Researcher: The target is a carrier domain-containing protein from Streptomyces, with this sequence: MSLTVTEADPRLIRNGCPFREAVRTPLERSEITEKVRKNVGALLNSPTDFPETDLLSAHGLDSLTSVQLTLYLEDEFGVLFEDDELSIENFATLESIVGLLDKKVEE

The starting design is an 86-residue minibinder: PSPRRLREIERAAEAMSRELKALVKERGITTPEELKDAMLEIARKHHPEVVARVRATVDELIKDHPGITVRQLERGFWLIIAGLLQ

Here is the predicted structure of the unmutated complex.
Amino acid sequence: MSLTVTEADPRLIRNGCPFREAVRTPLERSEITEKVRKNVGALLNSPTDFPETDLLSAHGLDSLTSVQLTLYLEDEFGVLFEDDELSIENFATLESIVGLLDKKVEE
Amino acid sequence: PSPRRLREIERAAEAMSRELKALVKERGITTPEELKDAMLEIARKHHPEVVARVRATVDELIKDHPGITVRQLERGFWLIIAGLLQ
């Protein structure tokens, strides 16, 4: 038994709309995750296919690369992190970073 | 590191960051190099064993990110200290 929930706007036709428009939609969470993994991977010089819940420090993120990550993410997403957003909890894992960015991008 | 050790590191990084913020205001620090000097002063006072690594990290940040602002670098101090004390 399953309850079906419509994941997309029921009136939005994705395949039946042939025009190409420069529609600025909010980034999907999966797209944010992909971009964060790219930036972390560049700083670690290694693949980042580990679980989103893993501690980044356990994968080699150090003091220099942590600061560089905040700069890279601000540039990538066009955001500015506030002082109270730079916390151990917010930057401990891919999951927490993506969650923070997901909120900030919608602003 | 143990949960107790991590909490000690967090408290140290927060206290040092508060001290840096106070020095920025008190001295009217407006350049990354002035901020670096204040960071080194605070590091020397509290954890002299990491002063050389703080200097190297900040020097690399300024070199690699010439547009880095005093605000960005100031926020970075917390991350630098937390990382170096682990």

Where do they meet?

Modeller: The binder's third and fourth helices cover a helical patch including target L64, V67 and L71, while its first helix reaches target D83 and I88. All structures and binding effects here are computed, not measured, and may be mistaken.

Researcher: What does R to T at position 75 of the binder do?

Modeller: The mutant outperforms the starting design in silico and becomes the current lead. In the fourth helix, R75 forms a salt bridge with target E74 and a hydrogen bond to the target's F81 backbone. Threonine gives up both but still touches target L86. Binder R71 takes over the salt bridge and binder L79 reaches L86, which may compensate.

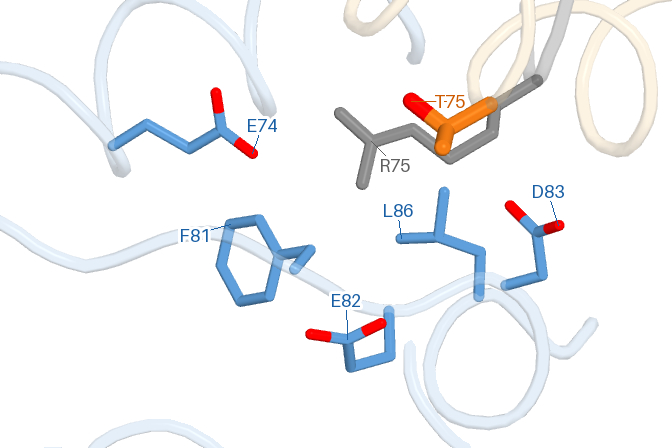
R to T at position 75 beside target E74, F81 and L86, with the old side chain gray, the new one orange and target residues blue. The close-ups each come from a single predicted structure, whose polar contacts are dashed; the description keeps to bonds found in a majority of the models.

Researcher: And L to F at position 61?

Modeller: It is predicted to bind far worse. L61, in the third helix, rests against target L64 and V67. An aromatic ring may be too bulky there, but the mutant has no reliable placement to confirm that.

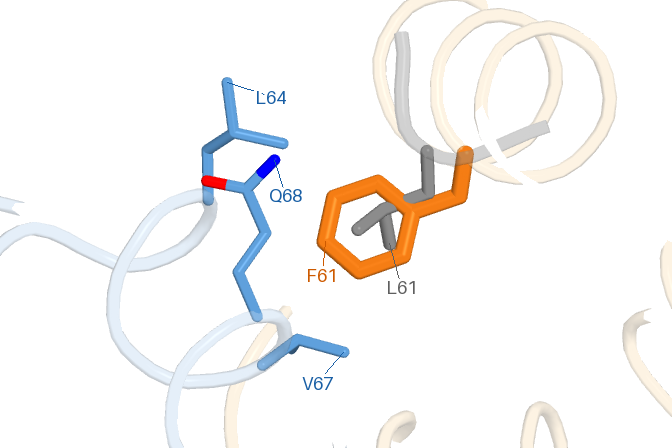
L to F at position 61, with target L64, V67 and Q68.

Researcher: What about E to M at position 10?

Modeller: The calculation strongly disfavors it. E10, in the first helix, lies against target I88. Methionine would seem to suit that hydrophobic neighbor, but the modelled complex is too uncertain to explain the loss.

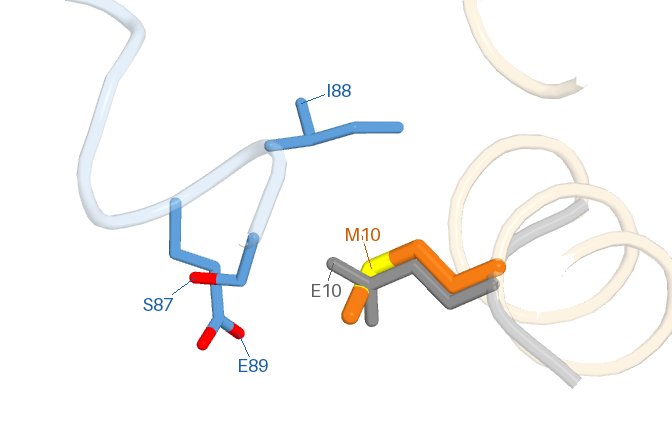
E to M at position 10, near target S87, I88 and E89.

Researcher: How does D to N at position 64 fare?

Modeller: It is predicted to be tolerated, without benefit, so the lead stands. Either side chain only grazes target Q68 from the third helix, suggesting that the charge matters little.

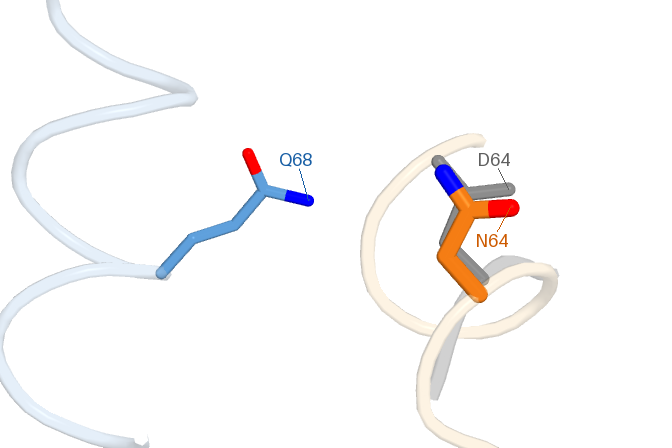
D to N at position 64, beside target Q68.

Researcher: And I to L at position 68?

Modeller: The predicted effect is neutral. This loop residue goes from brushing target L71 to sitting against it, but the closer hydrophobic contact brings no evident advantage, and isoleucine stays.

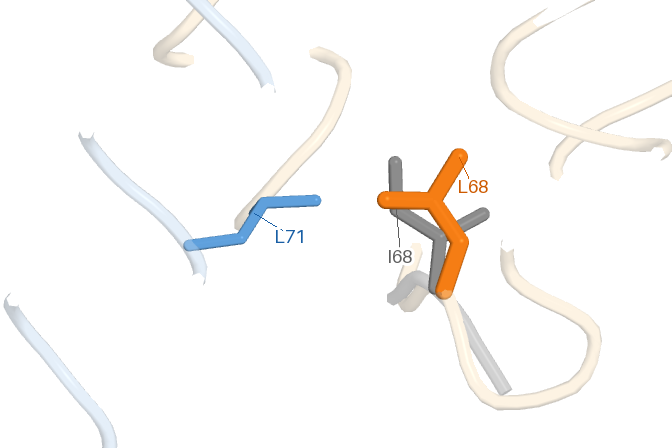
I to L at position 68, beside target L71.

Researcher: What happens with E to V at position 10?

Modeller: The mutant underperforms badly in silico. Valine still touches target I88, and binder Q72 gains a hydrogen bond to target E74, so the contacts do not explain it. Valine's low helix propensity might contribute, though that would not account for methionine.

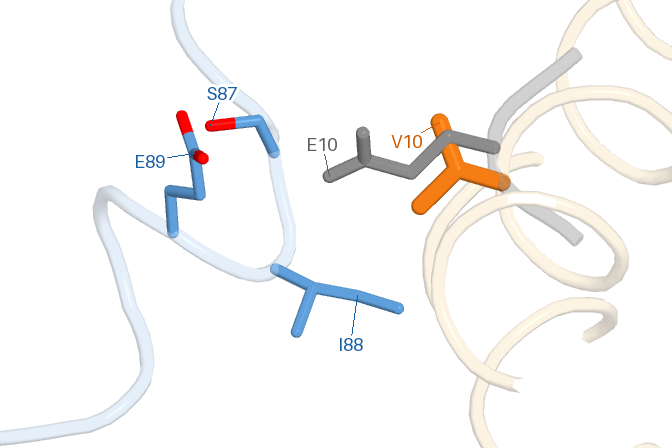
E to V at position 10, near target S87, I88 and E89.

Researcher: And L to N at position 61?

Modeller: That is predicted to be very damaging, and no dependable bound arrangement emerges. Polar asparagine is probably a poor substitute against target L64 and V67. Together with phenylalanine, it suggests that both hydrophobicity and size matter here.

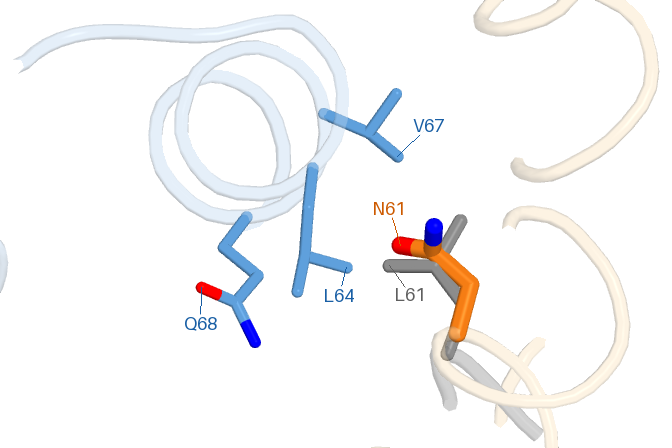
L to N at position 61, with target L64, V67 and Q68.

Researcher: What about E to Q at position 60 together with T to K at position 75?

Modeller: The pair is predicted to bind better, and both mutations enter the current lead. Q60, in the third helix, sheds a negative charge and stays against target L64. K75 keeps threonine's contact with target L86, adds a salt bridge to target E74, and both touches target F81 and hydrogen bonds to its backbone. Binder L79 shifts from target L86 to T70. Arginine makes similar bonds at 75 yet trails threonine, so those bonds alone are an incomplete explanation, and neither mutation can be credited separately.

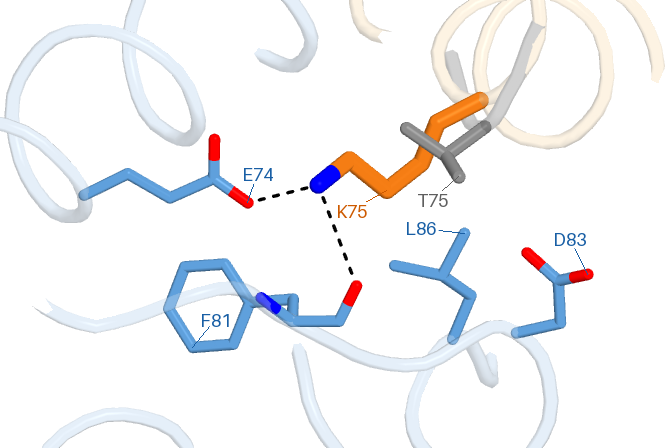
T to K at position 75, with target E74, F81, D83 and L86.

Researcher: How about H to F at position 65?

Modeller: Its predicted effect is strongly negative. In the current lead, this loop histidine touches target Q68, L71 and Y72 and hydrogen bonds to Q68. Phenylalanine keeps the packing but cannot make that bond, so the ring's polarity probably matters.

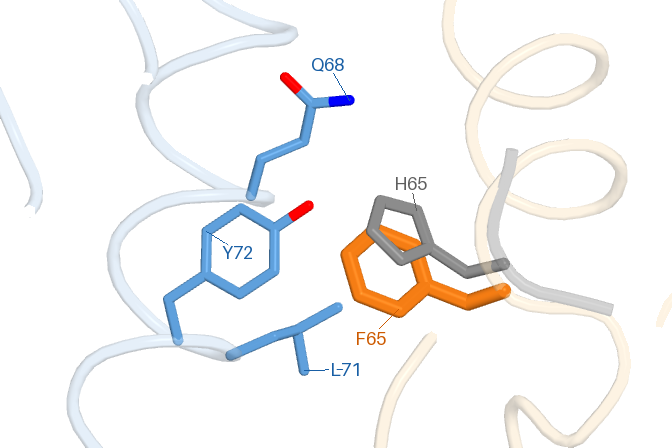
H to F at position 65, with target Q68, L71 and Y72.

Researcher: And W to F at position 78?

Modeller: This mutant outperforms the current lead in silico by a wide margin and replaces it. In the fourth helix, W78 lies on target L86 and S87, while phenylalanine also reaches I88. The smaller ring may fit this surface better and let its neighbors settle. Binder R71 gains a salt bridge to target D83, although binder E74 also approaches that like charge. Binder L79 trades target T70 for S66, and binder L6 and H65 lose target I88 and Y72, respectively.

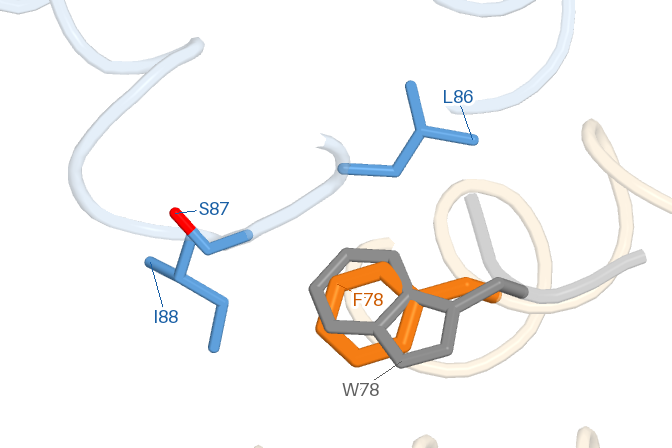
W to F at position 78, with target L86, S87 and I88.

Researcher: What of K to Q at position 21 with Q to R at position 60?

Modeller: The calculation has no real preference, so neither is kept. In the first helix, K21's salt bridge to target D83 becomes a hydrogen bond, while R60 still touches target L64. Binder D64 loses a hydrogen bond to target Q68, but binder E74 is no longer close to D83, so losses and relief may cancel.

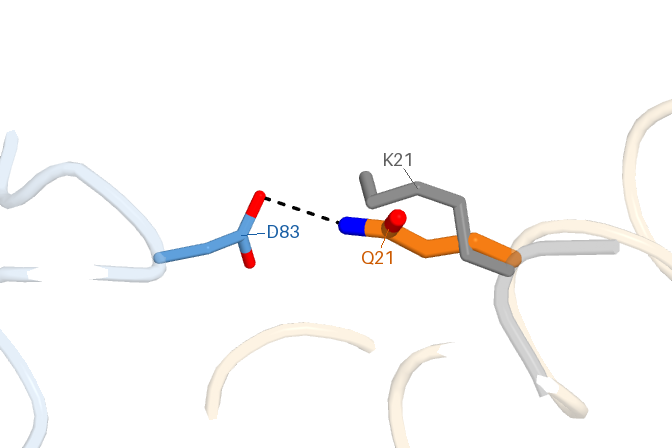
K to Q at position 21, beside target D83.

Researcher: And L to F at position 61 with L to F at position 79?

Modeller: Predicted binding is far worse. F61 adds target Q68 to its neighbors. In the fourth helix, F79 extends beyond target S66 and V67 to T70, L86 and F91, with a backbone hydrogen bond to S63. However, binder Q60, D64 and R71 lose their respective interactions with target L64, Q68 and D83, perhaps displaced by the rings. F61 is already disfavored alone in an earlier lead, so F79's share is unclear.

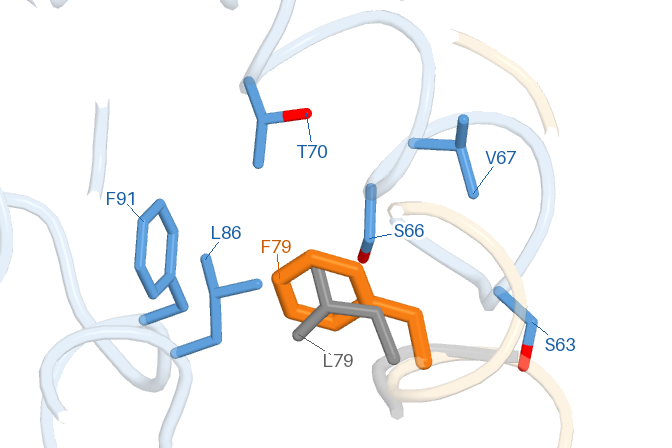
L to F at position 79, with target S63, S66, V67, T70, L86 and F91.

Researcher: What does L to I at position 84 do?

Modeller: It performs about the same in silico and is not adopted. Near the end of the fourth helix, isoleucine loses leucine's packing against target S63 but retains the backbone hydrogen bond, so that packing seems dispensable.

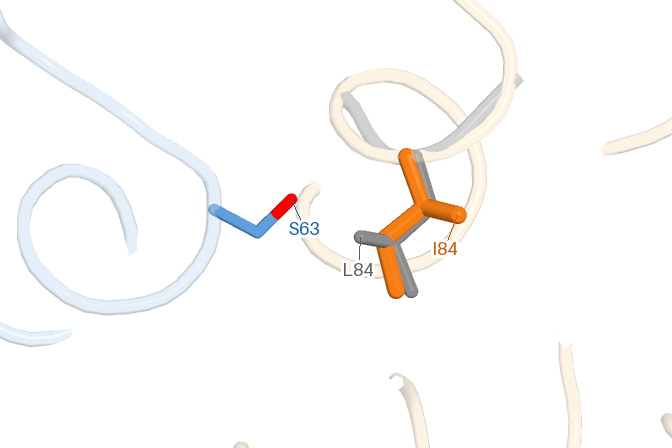
L to I at position 84, beside target S63.

Researcher: And E to Q at position 10?

Modeller: The mutation is predicted to be tolerated, leaving the lead unchanged. Glutamine exchanges packing on target I88 for contact with S87 and a hydrogen bond to the I88 backbone, while binder L79 gains target F91. A negative charge appears unnecessary here.

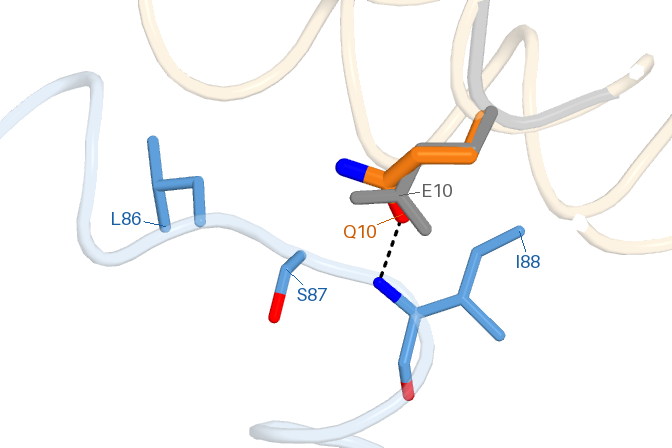
E to Q at position 10, near target L86, S87 and I88.

Researcher: How about E to D at position 10 with L to I at position 61?

Modeller: Together they are neither favored nor disfavored by the calculation, and neither is retained. D10 still touches target I88 and adds a hydrogen bond to its backbone, I61 preserves contact with target L64 and V67, and binder L79 gains target T70 and F91. Both mutations conserve chemical character, which may explain the tolerance.

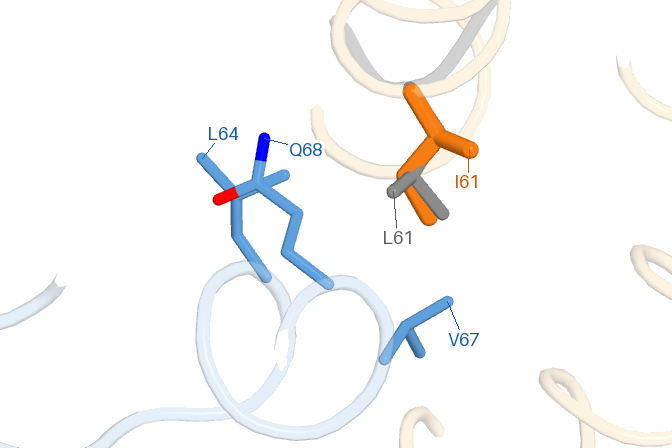
L to I at position 61, with target L64, V67 and Q68.

Researcher: What happens with G to M at position 83?

Modeller: Predicted binding hardly changes, so glycine stays. It only skims target S63 from the fourth helix, whereas methionine contacts target D62 and S63, and binder T57 gains a hydrogen bond to S63. Possibly offsetting this, binder I80 and L84 lose their backbone bonds to S63, and binder L79 leaves target V67.

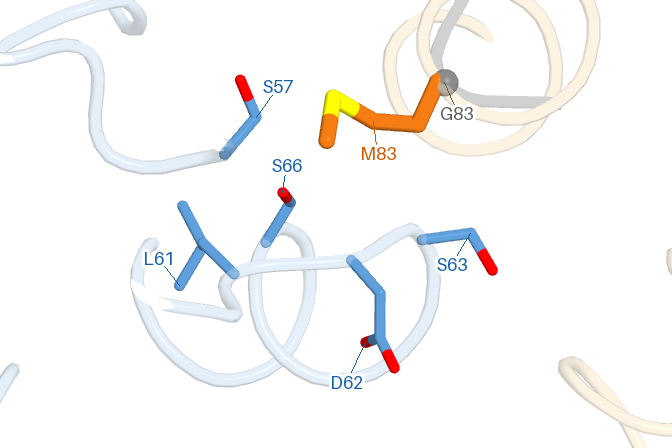
G to M at position 83, with target D62, S63 and S66.

Researcher: And L to D at position 84?

Modeller: It is level with the current lead in silico and is not kept. Aspartate retains the backbone bond to target S63 and replaces leucine's packing with another hydrogen bond. That small polar neighbor seems to accept either chemistry.

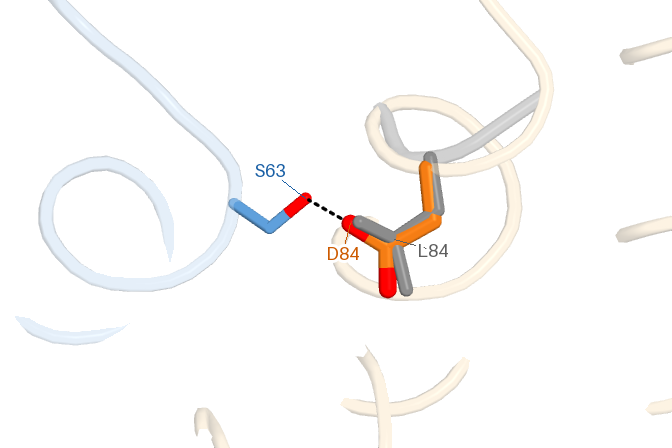
L to D at position 84, beside target S63.

Researcher: What about Q to M at position 72 with L to A at position 84?

Modeller: The pair is predicted to be highly damaging. M72, in the fourth helix, touches target L71 as glutamine does, but A84 loses its backbone bond and nearly all contact with target S63. Binder I80 also loses its bond to S63, and target D83 loses both its salt bridge with binder R71 and its like-charge contact with binder E74. The helix may sit differently, but neither mutation can be singled out.

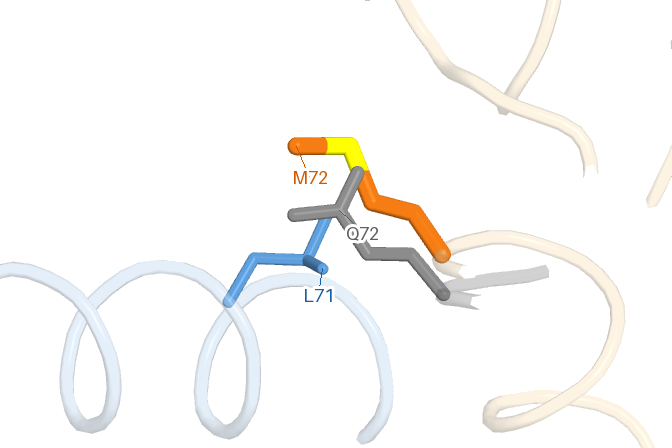
Q to M at position 72, beside target L71.

Researcher: Which design comes out best overall?

Modeller: The one carrying E to Q at position 60, R to K at position 75 and W to F at position 78. It is predicted to bind far better than the start, with a confidently modelled interface: PSPRRLREIERAAEAMSRELKALVKERGITTPEELKDAMLEIARKHHPEVVARVRATVDQLIKDHPGITVRQLEKGFFLIIAGLLQ

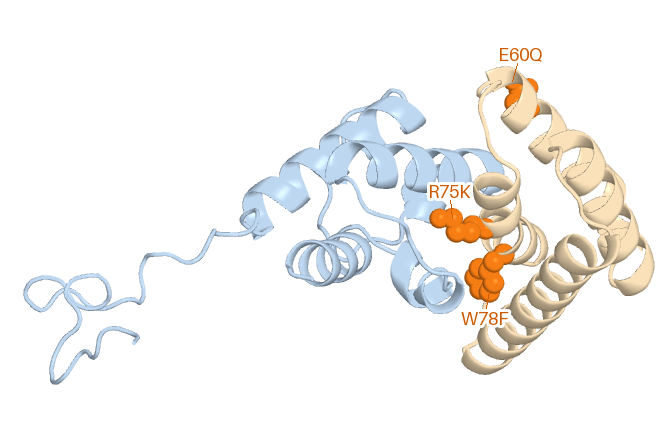
The final complex, with the target pale blue, the binder pale orange and side chains that differ from the start as orange spheres.

Researcher: So what does this target want from a binder?

Modeller: The predictions favor well-fitted hydrophobic side chains: leucine or isoleucine at binder position 61 against target L64 and V67, and phenylalanine rather than tryptophan at 78 against target L86, S87 and I88. Binder L79 and I80 also cover V67.

Around them, the predictions favor polar residues: histidine at 65 bonding to target Q68, and glutamate, glutamine or aspartate at 10. Lysine at 75, paired with target E74, is favored in combination with binder Q60. In the best design, binder K21 and R71 meet target D83, while position 84 tolerates leucine, isoleucine or aspartate, each keeping the backbone bond to target S63.

The calculations argue against phenylalanine or asparagine at 61, methionine or valine at 10, phenylalanine at 65, and M72 combined with A84. Extra contact alone, as at 68 or 83, brings no predicted gain.